# Mutating a minibinder along the sheet of a DUF3168 protein

The starting design, an 89-residue helical minibinder, lays its first helix across the strands of a DUF3168 domain-containing protein from Bacillales. Every structure and binding verdict here comes from computation rather than experiment.

Target: MEKSPQQIIYDAVFKASQNAGYRTFDFLPAEDEAYPFVFIGEQLDDDLIYKSVVLGEVRQTVHIYHNYRGRGELTGMVHELRKRLWVLGKTEGQPFKTKAVHGQVIPDNSTGAPLLHGIIEAVFRF

Starting binder: GERERIFLNIKAMDHMFKAEFYIEAIEEFGGEMSVAQLRRVVRRVEEYVRKVGEILREIPFPEEQRRFYERLRRELRRLREQLERREAA

Backbone model:
Amino acid sequence: MEKSPQQIIYDAVFKASQNAGYRTFDFLPAEDEAYPFVFIGEQLDDDLIYKSVVLGEVRQTVHIYHNYRGRGELTGMVHELRKRLWVLGKTEGQPFKTKAVHGQVIPDNSTGAPLLHGIIEAVFRF
Amino acid sequence: GERERIFLNIKAMDHMFKAEFYIEAIEEFGGEMSVAQLRRVVRRVEEYVRKVGEILREIPFPEEQRRFYERLRRELRRLREQLERREAA
Repeated sequence: MEKSPQQIIYDAVFKASQNAGYRTFDFLPAEDEAYPFVFIGEQLDDDLIYKSVVLGEVRQTVHIYHNYRGRGELTGMVHELRKRLWVLGKTEGQPFKTKAVHGQVIPDNSTGAPLLHGIIEAVFRF
Repeated sequence: GERERIFLNIKAMDHMFKAEFYIEAIEEFGGEMSVAQLRRVVRRVEEYVRKVGEILREIPFPEEQRRFYERLRRELRRLREQLERREAA
């Protein structure tokens, strides 16, 4: 059984983060895991039957957490991952193309510790 | 713990992106949707917004995430009105 486009895209995104040298997880890392780390988030791959709205489109989030003193490193990671995700979907012969890669960094006070949350939303067509 | 709260925040953000996707789909293609299709997509927006609200009761949101959530709530109210108009026609 061949991999779905969704799985192909997920694996490619995960590998892109690892190849950048980042500690990359798709499960919640243990409390003793150091910052920064990358967490590969959920895909939006719902088959809305409405014509071309979701036809061949996969949206993949990528999350990066760092402590508050690491803004420079975090913004660099967001920039680098955005570049790699754009390149990923511009290669001729790939079964998907990159349509958009949005990135932002916001403070995160949800834990009581001062953290920074990098967020990337990548849109792929297949 | 700290990791659990991070996970909830990640989930909330992902739910908000999903709600936003469906809102954008209605804005771009809503005129071509049947009433049944529109209802289905509005229900998905409702589901994701509800899930974010549940997480908000567990953790505080950063201000930017709270603004995003409140925007989605306003958009959902607008979509419900749109659906009601279509159902009445």

Each candidate adds mutations to the incumbent, the best design so far. Mutated residues are the binder's, and the partners they touch are the target's.

## The first helix and the target's loops

Q: Binder I10 packs against F39, H63 and Y65, F17 against T61, I119 and E121, and E64 against I106. Could I10L, F17M and E64R boost affinity?

A: No, predicted binding falls sharply. L10 keeps the same partners, M17 keeps only T61, and R64 adds a hydrogen bond to Q104. Altered packing on the sheet may be responsible, but no mutation is isolated.

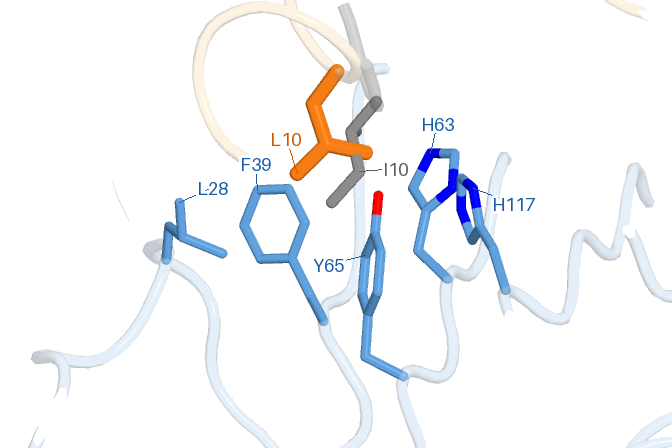
I10L beside target F39, H63 and Y65, with the old side chain gray, the new one orange and target residues blue. Only one of the repeated predictions is pictured each time, with dashes for its possible hydrogen bonds; a bond that most other predictions lack is treated as absent in the text.

Q: Binder R3 lies along L28 to E31 and hydrogen-bonds to Y35 and the loop backbone, F29 touches V53, and Y48 has no steady partner. Tighter or looser after R3E, F29Y and Y48R?

A: Much looser, the model predicts, with no reliable pose. Putting a negative charge near target E31 and E33 is a plausible cause.

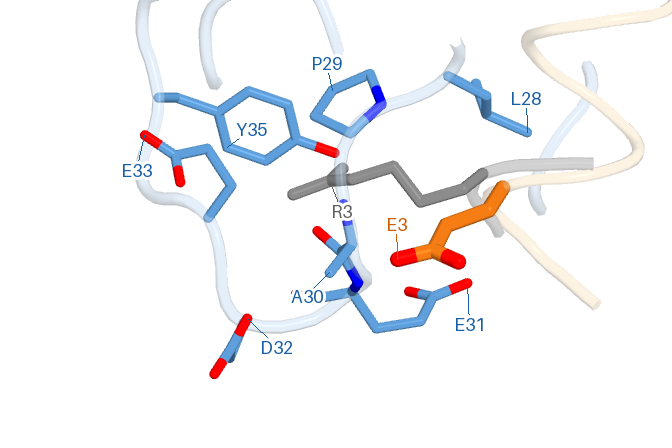
R3E, laid onto the earlier pose, beside target E31, E33 and Y35.

Q: Binder R3 holds that loop, A25 has no steady partner, and P62 touches D108. With R3Y, A25I and P62T, would binding remain the same?

A: Yes, roughly, by prediction, so the incumbent stays. Y3 packs along the loop and hydrogen-bonds to the backbone of D32 and E33, suggesting that positive charge is optional here. I25 and T62 only graze the target.

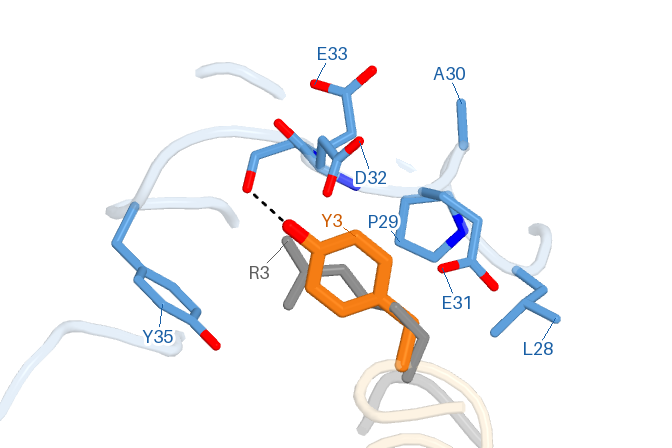
R3Y beside target L28 and A30 to E33.

Q: Near R3's loop contacts, binder R5 touches S110 and T111, and I6 packs on Y35, Y65 and L115. Are R3Y, R5F and I6K harmful or helpful?

A: Apparently very harmful to modelled binding. Y3 holds less of the loop, F5 moves to A113, and K6 loses Y35. Since R3Y was tolerated before, suspicion falls on the others, especially lysine's charge in a hydrophobic patch.

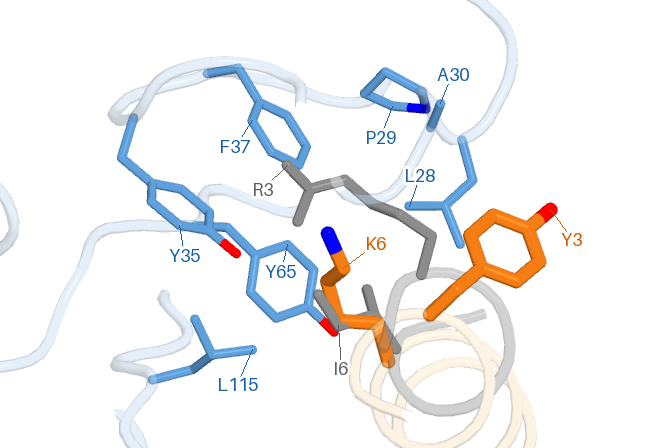
R3Y and I6K among target L28, Y35, Y65 and L115.

Q: Binder E2 touches E31, Y35 and T111, F7 packs on L28 and F39, and D14 hydrogen-bonds to T61, H63 and the E42 backbone. Can E2M, F7I and D14H be regarded as beneficial?

A: No, they are predicted to be strongly detrimental. M2 loses Y35 and I7 loses F39. H14 bonds to E42 but abandons T61 and H63, perhaps the costliest loss.

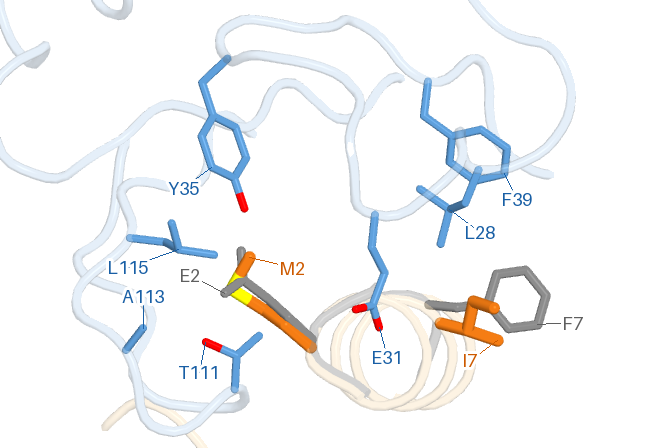
E2M and F7I near target L28, E31, Y35 and F39.

## The central sheet and its flanks

Q: Binder I10 sits on F39, H63 and Y65, I59 on S110, and E64 on I106. Does binding survive I10R, I59K and E64P intact?

A: No, it weakens drastically in the prediction, and no convincing pose emerges. Arginine probably fits poorly among those rings, and proline may also disturb the third helix.

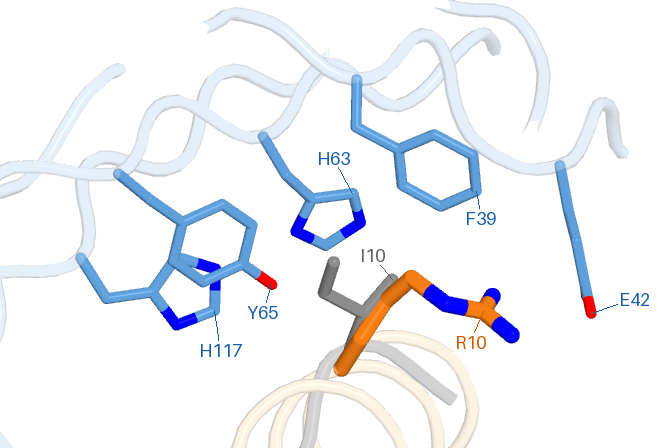
I10R beside target F39, H63 and Y65.

Q: Binder Q37 has no steady partner, R44 forms a salt bridge with D46, and P60 touches S110. Could Q37V, R44S and P60L boost affinity?

A: No, predicted binding stays level, and the incumbent remains. S44 loses the salt bridge, while V37 and L60 merely brush the target. These outlying contacts seem to contribute little.

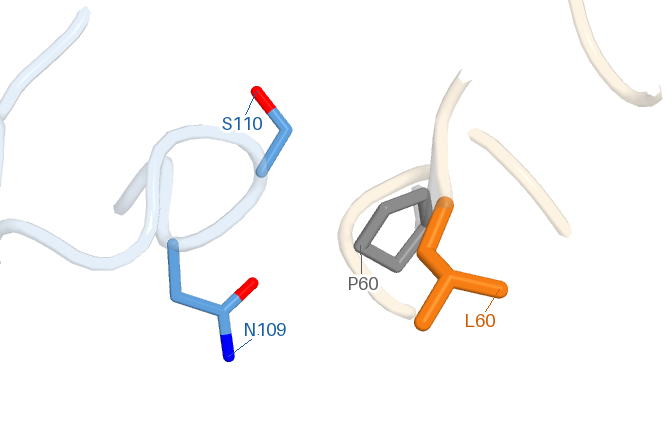
P60L beside target N109 and S110.

Q: Binder E2 bonds to E31 and Y35, D14 bonds to T61, H63 and E42, and K18 pairs with E42 and touches L44. Tighter or looser after E2Q, D14G and K18M?

A: Far looser, as computed. Q2 preserves its contacts, but G14 loses its hydrogen bonds and M18 the salt bridge. Stripping this polar network likely hurts, and glycine can also destabilize a helix.

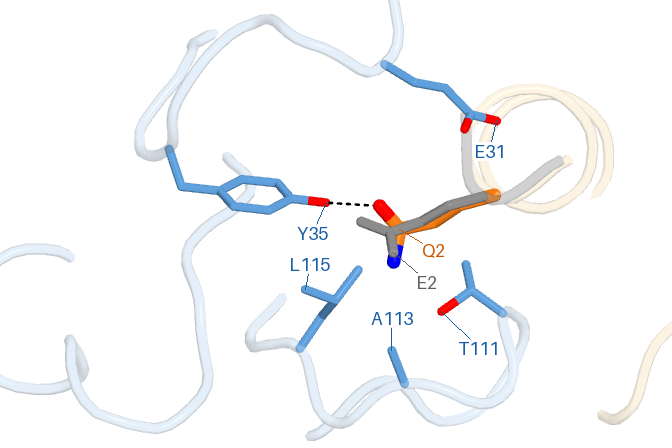
E2Q near target E31, Y35 and T111.

Q: Binder E2 touches E31, Y35 and T111, I10 covers F39, H63 and Y65, and E24 pairs with R59. With E2Q, I10G and E24Y, would binding remain the same?

A: No, it is expected to decrease greatly. Q2 shifts to A113 and P114, Y24 loses the salt bridge, and G10 hardly reaches the sheet. The gap left by isoleucine is a likely cause.

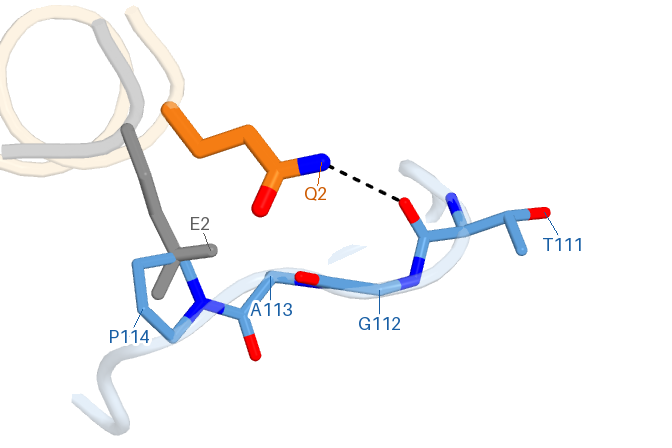
E2Q near target A113 and P114, with the old binder laid onto the new pose.

Q: Binder E2 bonds to E31 and Y35, F17 packs on T61, I119 and E121, and Q37 has no steady partner. Are E2A, F17L and Q37E harmful or helpful?

A: Helpful, the prediction says, and this candidate becomes the incumbent. A2 keeps the backbone bond to E31 but loses Y35, L17 touches its partners only lightly, and E37 grazes I49 and Y50. These contacts don't explain the gain, though removing an acid near target E31 might help.

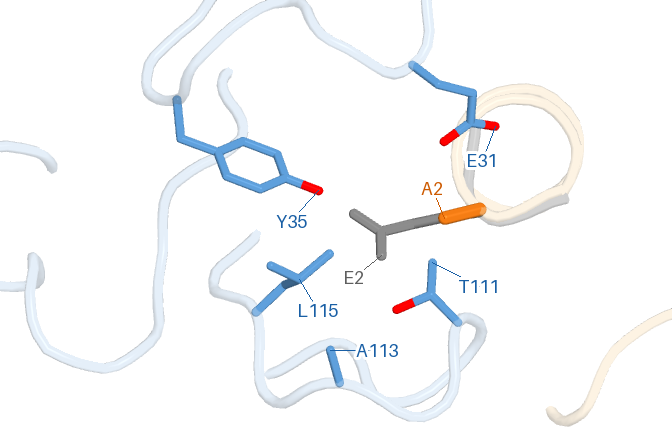
E2A near target E31, Y35 and T111.

Q: Binder D14 bonds to T61, H63 and the E42 backbone, K18 touches E42 and L44, and R40 touches I49. Can D14E, K18F and R40Y be regarded as beneficial?

A: Yes, predicted binding improves, and all three are carried forward. E14 keeps the hydrogen bonds and adds packing on H63. F18 trades a salt bridge for packing on E42, Q43, L44 and T61, while Y40 bonds to D46 and touches L48. Broader packing plausibly drives the gain.

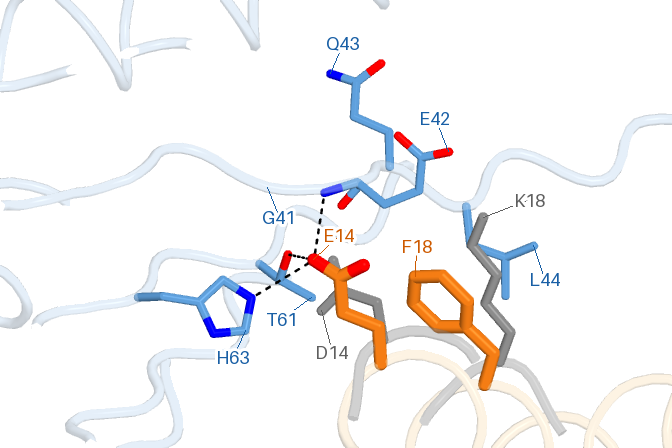
D14E and K18F beside target E42, L44, T61 and H63.

Q: Binder I10 rests on F39, H63 and Y65, K11 pairs with E42, and E37 touches Y50. Does binding survive I10N, K11H and E37I intact?

A: No, modelled binding weakens greatly. N10 hydrogen-bonds to H63 and Y65, H11 loses the salt bridge, and I37 moves to L48. Polar bonds may be a poor substitute for isoleucine's fit, though even leucine appeared in a much weaker candidate.

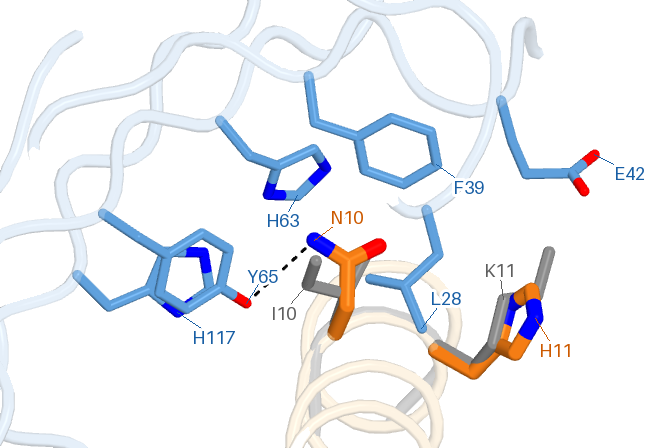
I10N and K11H beside target F39, E42, H63 and Y65.

## Along the first helix, from L44 to the S110 loop

Q: Binder F7 touches L28, E14 bonds to T61, H63 and E42, and F21 packs on L44, I49 and R59. Could F7Y, E14D and F21Y boost affinity?

A: No, binding likely stays level, and the incumbent holds. Y7 adds F39, Y21 loses I49, and D14 keeps the hydrogen bonds. Either acid seems to serve, hinting that the earlier gain owed more to F18 or Y40.

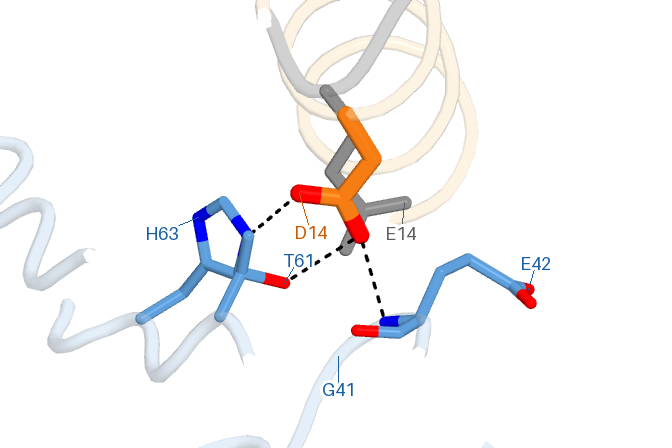
E14D beside target E42, T61 and H63.

Q: Binder R5 touches S110 and T111, M13 touches I119, and E37 touches Y50. Tighter or looser after R5L, M13Q and E37Q?

A: Neither, really, in the model, so none is kept. L5 retains the packing and its own backbone bond to S110, Q13 adds I106 and H117, and Q37 bonds to S52. Arginine's charge looks dispensable at position 5.

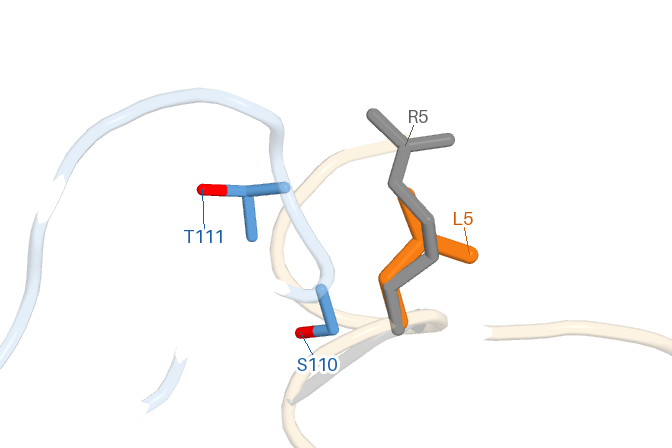
R5L beside target S110 and T111.

Q: Binder I6 packs on L28, Y65, T111 and L115, F7 on L28, and F21 on L44, I49 and R59. With I6E, F7Y and F21W, would binding remain the same?

A: No, a large decrease is predicted. E6 bonds to Y35 but loses L28, Y7 stays on L28, and W21 adds D46 and E57. F7Y was tolerated earlier, so charge at position 6 is again suspect, although tryptophan's bulk could contribute.

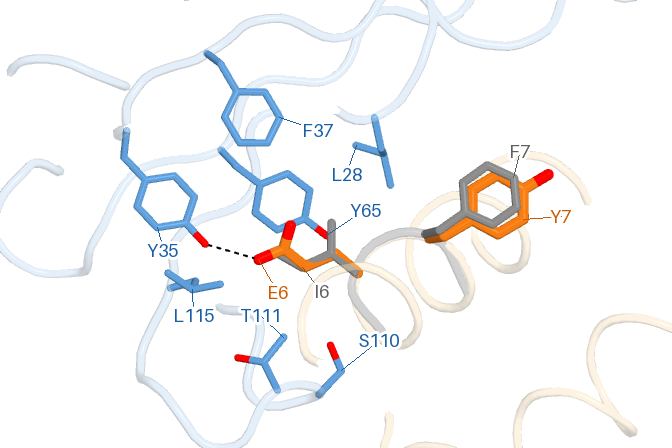
I6E and F7Y near target L28, Y35, Y65 and L115.

Q: Binder N9 hydrogen-bonds to Y65, D108 and H117, M13 touches I119, and I59 touches S110. Are N9Q, M13L and I59V harmful or helpful?

A: Apparently harmful, as predicted binding drops. Q9 exchanges its partners for S110, L13 keeps I119, and V59 loses steady contact. Glutamine may be too long for asparagine's network.

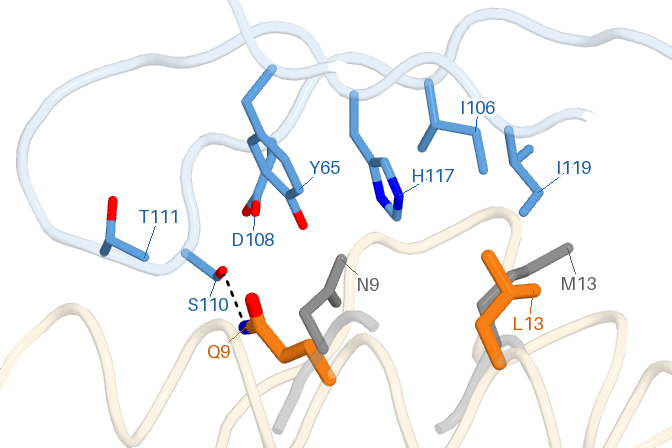
N9Q and M13L near target Y65, D108, H117 and I119.

## What this target wants

The best design by prediction carries E2A, D14E, F17L, K18F, Q37E and R40Y.

Final binder: GARERIFLNIKAMEHMLFAEFYIEAIEEFGGEMSVAELRYVVRRVEEYVRKVGEILREIPFPEEQRRFYERLRRELRRLREQLERREAA

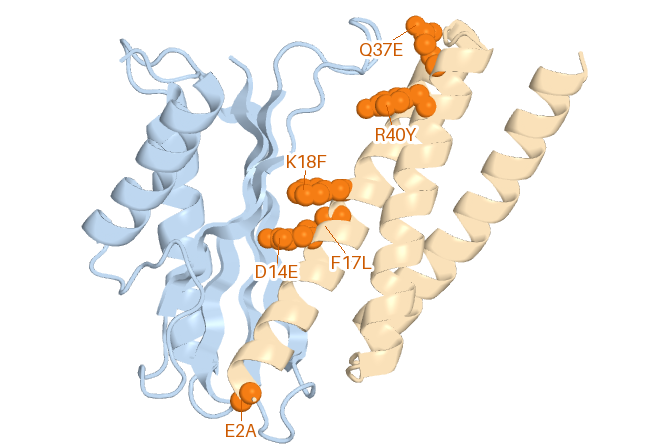
The final complex, with the target pale blue, the binder pale orange and side chains that differ from the start as orange spheres.

Mutations came in groups, so preferences at single positions are inferences. The predictions favor an interface carried by the binder's first helix, with isoleucine at 6 against target Y65 and L115, and at 10 against F39, H63 and Y65. They favor asparagine at 9, bonding to target Y65, D108 and H117, and an acid at 14, bonding to T61, H63 and the E42 backbone. Arginine or tyrosine at 3 suits the target's E31 loop. Aromatic rings at 18 and 21 cover target L44, and tyrosine at 40 reaches D46.

Binder positions 5, 13, 37, 44 and 60 look more forgiving. The predictions argue against an acid at 3, a charge at 6, replacing isoleucine at 10, lengthening asparagine at 9, or giving up the hydrogen bonds at 14.